Mutating a nanobody against a Desulfosarcina phasin domain-containing protein

The target, a phasin domain-containing protein from Desulfosarcina (possibly a single domain of it): MEMNNFVNQMIKFNQSLFDSTFETSVQFQDQVEKAANTMMDQAEWLPGEGRKIYDTAVEAYKAGRSNFKTYIDDGFQQAGNLFK

The starting nanobody, numbered sequentially along the chain: QVQLQESGGGLVQAGGSLRLSCAASERNRYFARFGWFRQGPGKEREFAAAILTSDGSTYYADSVKGRFTISRDNDKNTVYLQMNSLKPDDTAVYYCAAGYTSSTYYIDRADYYNYWGQGTQVTVSS

Co-folded model of the target and the binder:
């Protein structure tokens, strides 16, 4: 009983640490995207196809970032289930 | 596979109002933009409104400007479309769309949104 409570608290602590780190990283990455979008807006020599490639790459990266977070959340949920 | 869920559609008299809602069905979907598109009978899907989550900037088609208001709940991955002064021409299936990029380059083009809801019917009777 007390060992399971300790392990569950460790799991919750690590999940909270991950969530905080992930959120901070996302905020930084979103600021980088904002700056990059401003640069791309000013690159009038870049044709629409090149802009579309850039936007598509950003879209794919952020979708993968979302999938990664979900994968990690599922891992914490499964670990928590083992020590109920 | 991410899905969006619309709600709030229905039948309303001309001049009336409806409020549509859209939320992501899956967790951890941090979309940077949301859009509303509509498809009337026998017509192509057309842009209605969009919002950026980063600064709250909004964009409207001329046909709905001043009558429709797009907004977002700060606490949720949920967007709303408040539709006022509805006209029979507003009759359509309304689709919620979303994307992760914060770019505005293609904000009014349906083929540049990667995530879509099933649609909700709005019918405006005269």
């Amino acid at each position: 009983m007390e060992m399971n409570n300790f392990v569950n608290q460790m799991i919750k602590f690590n999940q909270s640490l991950f969530d905080s780190t992930f959120e901070t990283s996302v905020q930084f990455q979103d600021q980088v995207e904002k700056a990059a979008n401003t640069m791309m807006d000013q690159a009038e020599w870049l044709p629409g196809e090149g802009r579309k490639i850039y936007d598509t790459a950003v879209e794919a990266y952020k979708a993968g970032r979302s999938n990664f977070k979900t994968y990690i959340d599922d891992g914490f949920q499964q670990a928590g289930n083992l020590f109920k | 596979q991410v899905q969006l869920q619309e709600s709030g559609g229905g039948l309303v008299q001309a001049g009336g109002s409806l409020r549509l809602s859209c939320a992501a069905s899956e967790r951890n979907r941090y979309f940077a933009r949301f859009g509303w598109f509509r498809q009337g009978p026998g017509k192509e899907r057309e842009f209605a409104a969009a919002i950026l989550t980063s600064d709250g900037s909004t964009y409207y088609a001329d046909s709905v400007k001043g009558r429709f208001t797009i907004s977002r709940d700060n606490d949720k991955n949920t967007v709303y479309l408040q539709m006022n002064s509805l006209k029979p021409d507003d009759t359509a299936v309304y689709y919620c769309a979303a994307g992760y990029t914060s770019s505005t380059y293609y904000i009014d083009r349906a083929d540049y949104y990667n995530y879509w809801g099933q649609g909700t019917q709005v019918t405006v009777s005269s």

All structures and effects on binding described here are a model's predictions, and none has been measured.

What happens when G99S adds a small side chain to the nanobody's CDR3 loop? Gly99 only grazes the target's Glu59. The mutant scores above the starting design and becomes the reference, the design on which further mutations are made and against which they are judged. Ser99 also just brushes Glu59, so the contacts do not explain the gain. Serine allows fewer backbone conformations than glycine and may steady the loop.

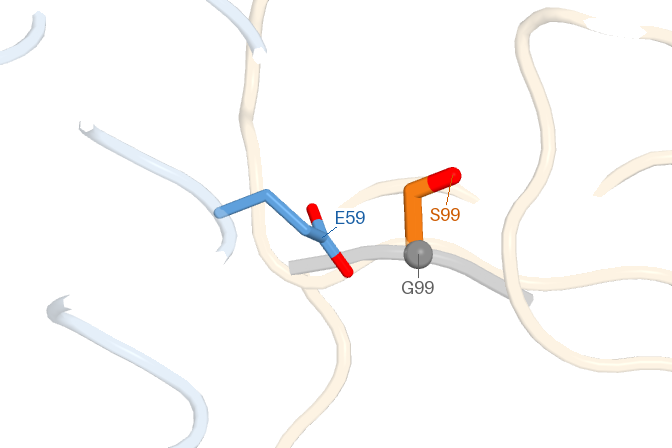
G99S beside the target's Glu59, with the old side chain in gray, the new one in orange and target residues in blue. Throughout, dashed lines are the polar contacts of just the one model drawn; the text goes by what most predictions agree on, which may be fewer bonds.

How does the complex respond to S103G? Ser103, in CDR3, forms hydrogen bonds with the target's Arg51 and Asp55. The mutation is predicted to destabilize the complex severely and is dropped. With Gly103, the model cannot place the nanobody on the target with confidence. A hydroxyl can both accept and donate hydrogen bonds, which suits a site between opposite charges, and losing it probably removes an anchor. Glycine may also loosen the loop.

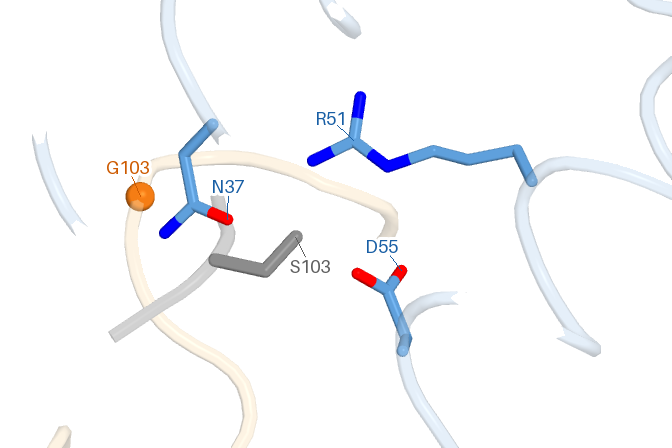
S103G laid onto the reference pose, with the target's Asn37, Arg51 and Asp55.

What does Y106L do, further along CDR3? Tyr106 lies against the target's Lys52 in the starting design, but has no consistent target contact in the reference. The mutation is expected to enhance affinity, and it joins G99S in the new reference. Leu106 makes no lasting contact either, leaving the benefit without a direct explanation. The smaller side chain may simply sit more easily in the loop.

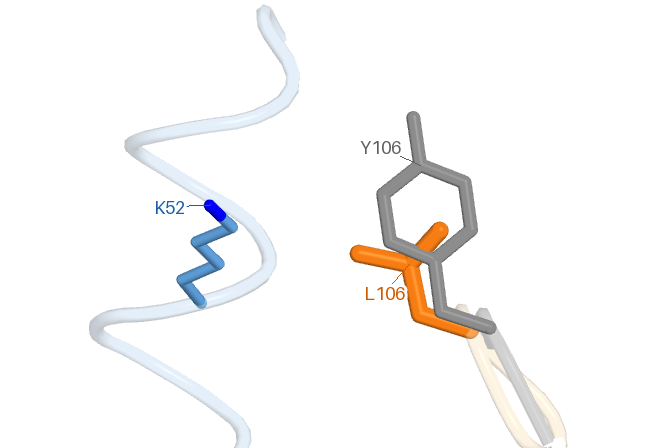
Y106L and the target's Lys52.

What follows when S102L replaces a polar CDR3 side chain with a hydrophobic one? Ser102 hydrogen-bonds to the target's Glu33 and Asn37, and has a backbone hydrogen bond to Glu33 as well. The mutant scores about level with the reference and is not kept. Leu102 preserves the backbone bond and rests against the target's Asp30, Glu33 and Lys34. Either this packing offsets the lost side-chain hydrogen bonds, or those bonds contribute little.

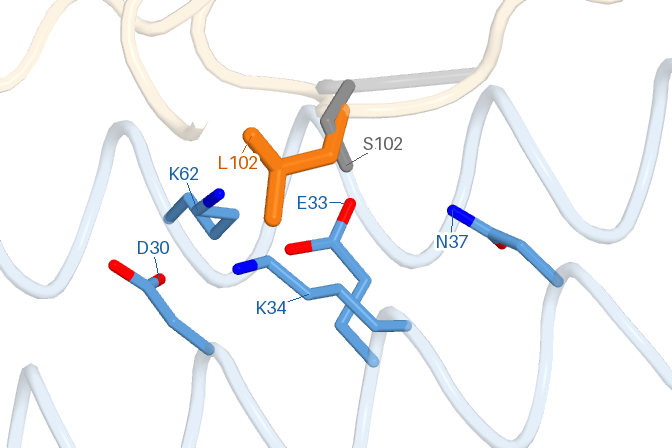
S102L among the target's Asp30, Glu33, Lys34, Asn37 and Lys62.

How does Y112T fare? The CDR3 residue Tyr112 leans on the target's Lys52, a common pairing in which an aromatic ring covers the hydrocarbon part of a lysine. The mutation is predicted to be tolerated, but brings no gain, so tyrosine stays. The shorter Thr112 has no persistent contact with the target, which suggests that the packing on Lys52 is dispensable.

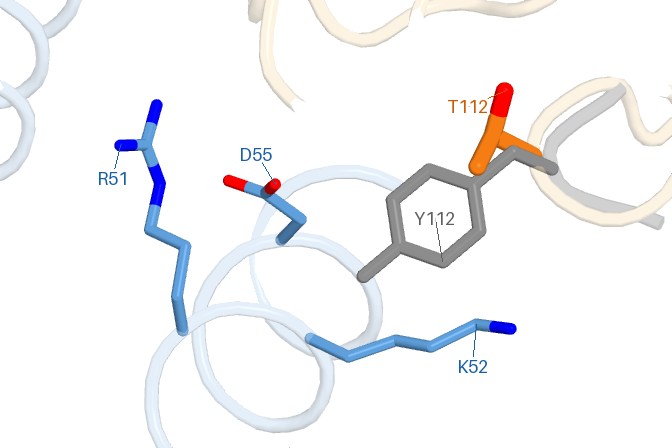
Y112T near the target's Arg51, Lys52 and Asp55.

What comes of the pair R27S/S102L? Arg27, in CDR1, forms a salt bridge with the target's Asp74 in the starting design, but only skims Thr70 and Asp74 in the reference. Ser102 has its hydrogen bonds to the target's Glu33 and Asn37. This mutant is far inferior by the score and is discarded. Ser27 loses regular contact with the target, while Leu102 makes the same contacts as it does in the single mutant. Since S102L alone is neutral, suspicion falls on R27S, by itself or in combination. Even light contact at this end of the interface may matter.

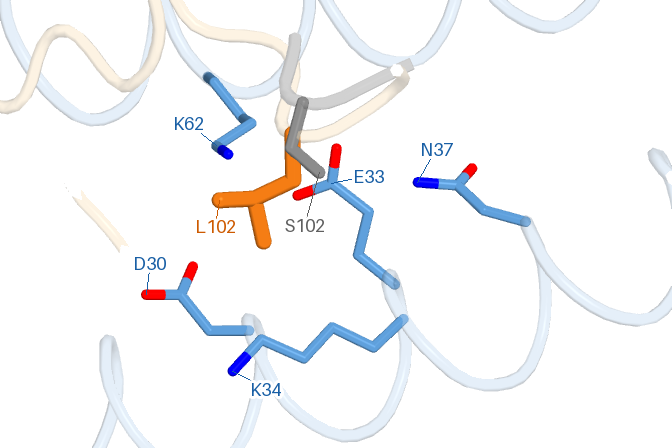
S102L in the R27S/S102L mutant, with the target's Asp30, Glu33, Lys34, Asn37 and Lys62.

And what if S102A trims that CDR3 serine to a methyl group? This removes the hydroxyl through which Ser102 reaches the target's Glu33 and Asn37. Predicted affinity is essentially unchanged, and the reference keeps its serine. Ala102 retains only the backbone hydrogen bond to Glu33. Serine, leucine and alanine all make this bond and score alike, so the main chain seems to matter more here than the side chain.

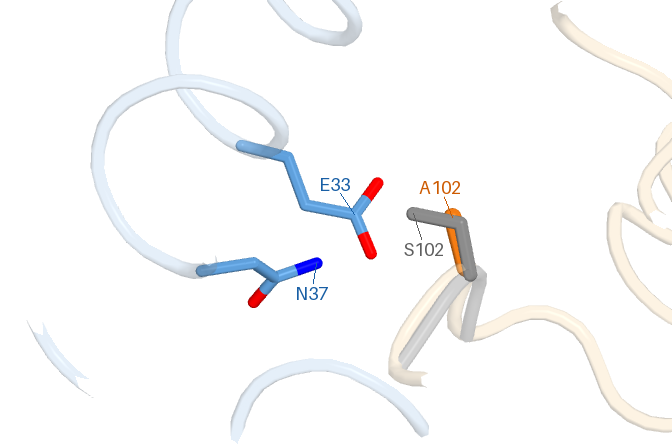
S102A with the target's Glu33 and Asn37.

What is the effect of R27Y/Y105A? The nanobody's Arg27 lightly touches the target's Thr70 and Asp74, and Tyr105, in CDR3, lies across the target's Gly48 and Arg51. Together the mutations are expected to reduce affinity sharply, and neither is kept. Tyr27 finds no stable partner, and Ala105 still meets Arg51 but no longer Gly48. A glycine leaves room on a helix surface for a ring to lie close, and alanine is probably too short to fill it. Either mutation, or both, could be responsible.

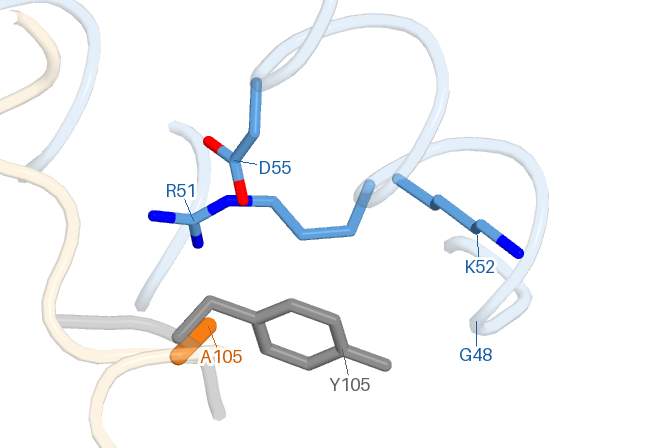
Y105A in the R27Y/Y105A mutant, with the target's Gly48, Arg51, Lys52 and Asp55.

How does the nanobody take to Y30V/Y112K? Tyr30, in CDR1, sits against the target's Phe22, and Tyr112 against the target's Lys52. The mutant scores far below the reference, which stays as it is. Neither Val30 nor Lys112 holds a contact with the target. The earlier tolerance of Y112T makes the lost aromatic pairing with Phe22 a plausible cause. However, Lys112 also brings a positive charge near the target's Arg51 and Lys52, so the loss cannot be assigned to Y30V alone.

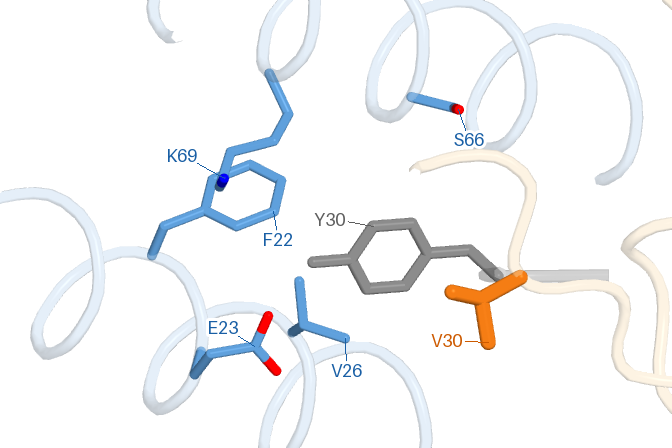
Y30V in the Y30V/Y112K mutant, with the target's Phe22, Glu23, Val26, Ser66 and Lys69.

What happens with Y105L by itself? It puts a branched aliphatic side chain where the nanobody's Tyr105 covers the target's Gly48 and Arg51. The mutation is predicted to be very damaging and is left behind. Like alanine, Leu105 touches Arg51 but misses Gly48. Hydrophobicity alone is apparently not enough, and the site probably favors the reach and flat face of tyrosine. This also suggests that Y105A could account for much of the loss in R27Y/Y105A.

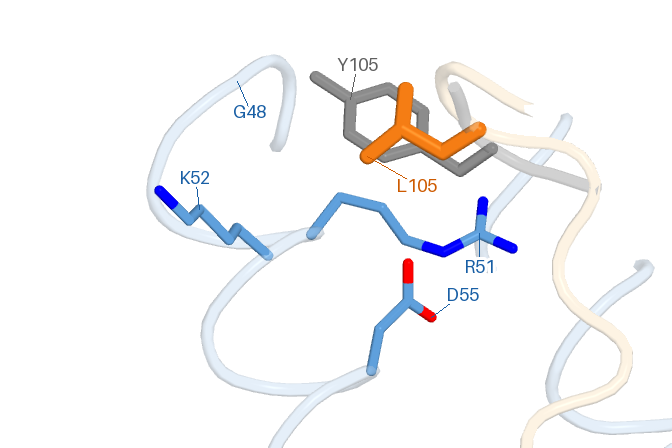
Y105L with the target's Gly48, Arg51, Lys52 and Asp55.

Where does R27H leave the design? In the reference, the nanobody's Arg27 makes only glancing contact with the target's Thr70 and Asp74. The two designs are about equal by the score, and arginine is retained. His27 settles against Thr70 and gains a backbone hydrogen bond to the target's Ser66. Arginine is therefore not indispensable, perhaps because histidine's contacts make up for it.

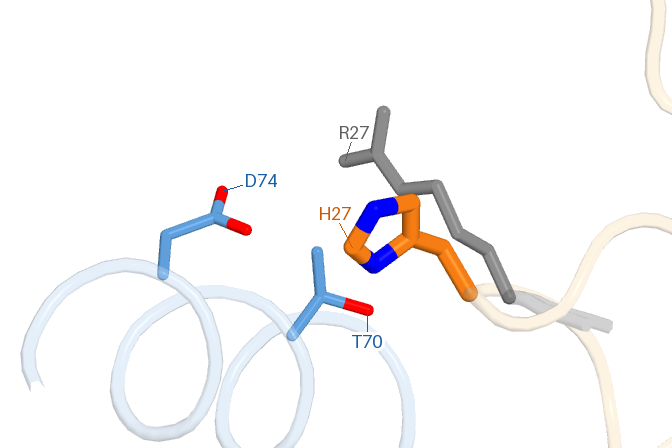
R27H beside the target's Thr70 and Asp74.

What does S103N do to the CDR3 site facing the target's Arg51 and Asp55? Ser103 hydrogen-bonds to both, and asparagine offers a larger polar group. The mutation is expected to reduce affinity greatly and is not adopted. Asn103 keeps a bond to Asp55 and presses against the target's Asn37, but loses Arg51. Elsewhere, the nanobody's Thr101 gains packing on the target's Val58 and Glu59, and its Asp111 forms a salt bridge with Lys52, yet these additions do not compensate. Taken with S103G, this suggests that the site needs a small hydroxyl-bearing side chain that engages both charged partners.

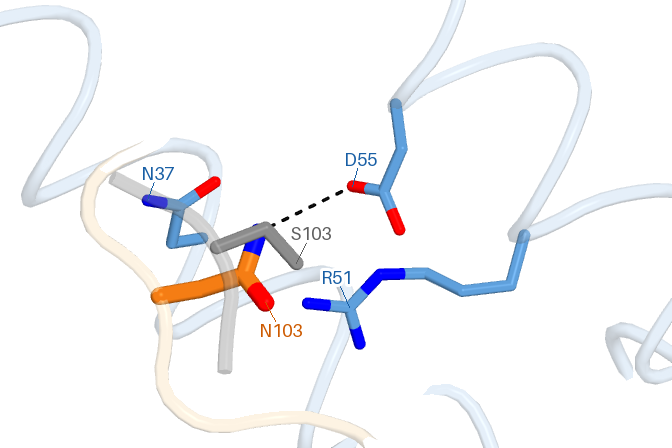
S103N with the target's Asn37, Arg51 and Asp55.

How does Y100D/S103G turn out? Tyr100, in CDR3, stretches along the target's Glu59, Lys62, Ala63 and Ser66, with backbone hydrogen bonds to Glu59 and Lys62, while Ser103 links Arg51 and Asp55. The pair is predicted to destabilize the complex badly and is rejected. No reliable binding pose emerges. Aspartate removes a broad packing surface and puts a negative charge near Glu59, but S103G alone already has this outcome, so the cost of Y100D is unknown.

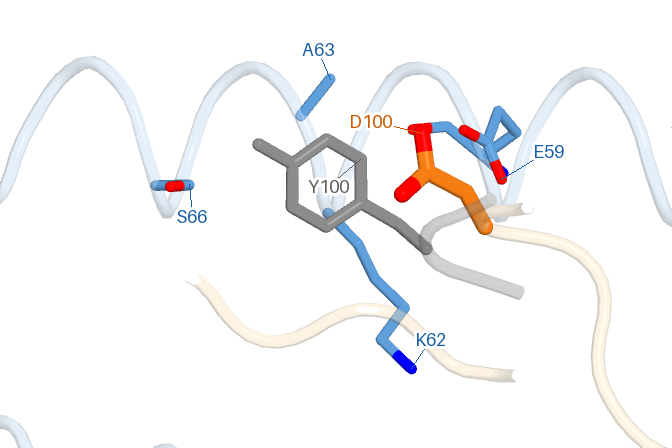
Y100D in the Y100D/S103G mutant, laid onto the reference pose, with the target's Glu59, Lys62, Ala63 and Ser66.

What about R27Q/Y100R? The nanobody's Arg27 brushes the target's Thr70 and Asp74, and its Tyr100 spans the helix from Glu59 to Ser66. The mutant falls far below the reference in score, and both mutations are dropped. Gln27 makes a backbone hydrogen bond to Ser66. Arg100 keeps the backbone bonds and the packing on Glu59, Lys62 and Ala63, but loses Ser66, and the nanobody's Asp111 again pairs with the target's Lys52. A flexible, charged chain may fit beside Lys62 less well than a ring does, although neither mutation is tested alone.

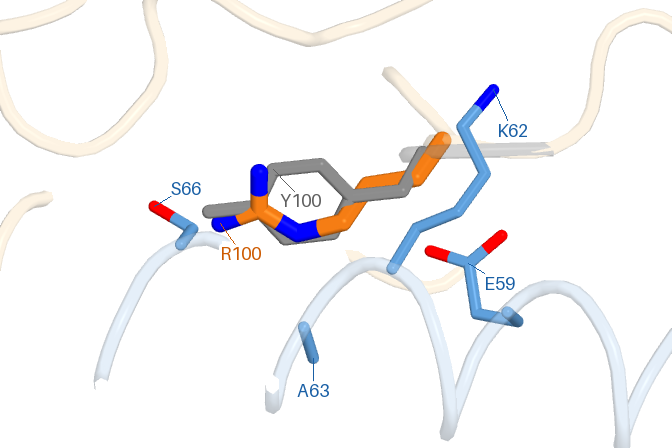
Y100R in the R27Q/Y100R mutant, with the target's Glu59, Lys62, Ala63 and Ser66.

What results from A32S/Y113W? Ala32, in CDR1, just reaches the target's Lys62, and Tyr113, in CDR3, has no regular contact with the target. The pair is predicted to be advantageous, and this mutant becomes the reference. Ser32 now hydrogen-bonds to Lys62, whereas Trp113 still has no steady partner on the target. The nanobody's Tyr30 also gains packing on Ser66, and its own Asp55, in CDR2, forms a salt bridge with the target's Lys34. A hydroxyl accepting a bond from lysine is an appealing explanation, but tryptophan could also help by supporting the loop, and their contributions cannot be separated.

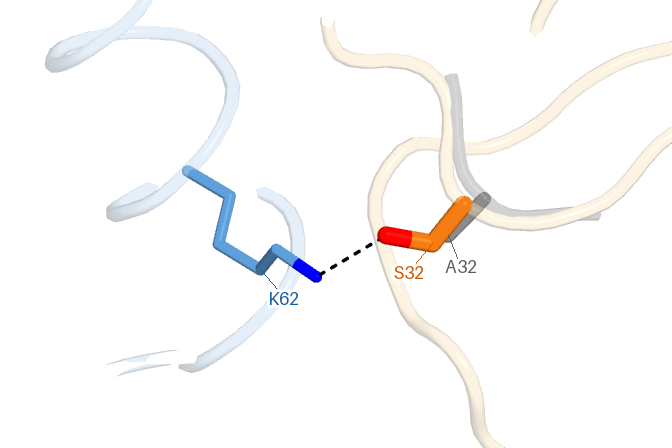
A32S in the A32S/Y113W mutant, with the target's Lys62.

What does N114T change? Asn114, in CDR3, rests on the target's Glu59. The mutation is predicted to be neutral, so the reference stands. Thr114 forms a hydrogen bond with Glu59, but the salt bridge between the nanobody's Asp55 and the target's Lys34 disappears. The gain and the loss may cancel, or both may count for little.

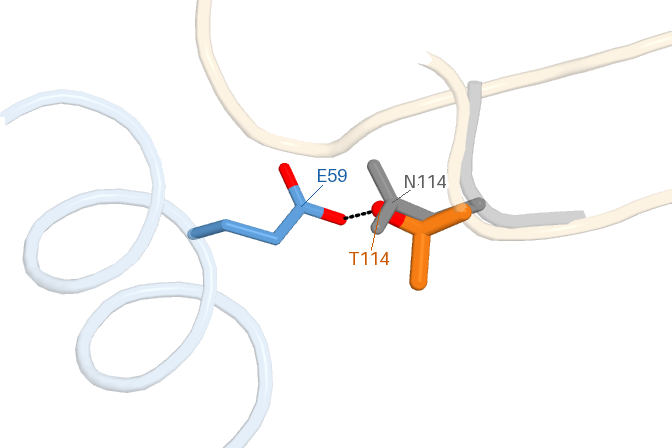
N114T beside the target's Glu59.

The best design overall carries A32S/G99S/Y106L/Y113W. It scores far above the starting nanobody, and its interface is predicted with confidence.

Its sequence is: QVQLQESGGGLVQAGGSLRLSCAASERNRYFSRFGWFRQGPGKEREFAAAILTSDGSTYYADSVKGRFTISRDNDKNTVYLQMNSLKPDDTAVYYCAASYTSSTYLIDRADYWNYWGQGTQVTVSS

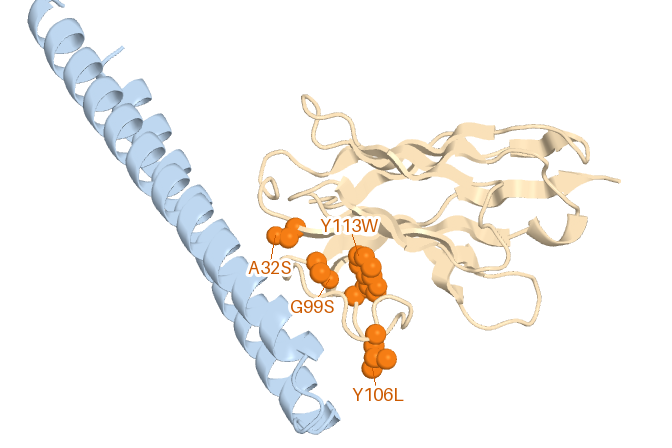
The final complex, with the target in pale blue, the nanobody in pale orange and the side chains that differ from the start as orange spheres.

So what does this target want from a binder? The predictions favor a CDR3 that lies along its helices, combining aromatic packing with well-placed hydrogen bonds. The clearest preferences are for Ser103, between the target's Arg51 and Asp55, and for Tyr105, against Arg51. Tyr100, running from Glu59 to Ser66, and Tyr30, which in the final design covers Phe22, Val26 and Ser66 and hydrogen-bonds to Glu23, also look worth keeping, though they are only changed in double mutants.

Around this core, the modelled interface uses backbone hydrogen bonds from the nanobody's positions 100 to 102, a bond from Ser32 to the target's Lys62, and salt bridges from the nanobody's Arg27 and Asp55 to the target's Asp74 and Lys34, respectively. Ser99, Leu106 and Trp113 belong to favored mutants despite little or no target contact, so residues that may shape the loop deserve attention too. There is latitude for alanine or leucine at 102, threonine at 112 or 114, and histidine at 27.

The predictions argue against removing or enlarging the side chain at 103 and against an aliphatic replacement at 105. They also suggest caution with serine, tyrosine or glutamine at 27, valine at 30, a charge at 100 and lysine at 112, all seen only in poorly scoring pairs. Above all, they favor preserving the fit of the existing anchors, since extra contacts elsewhere do not make up for disturbing them in these mutants.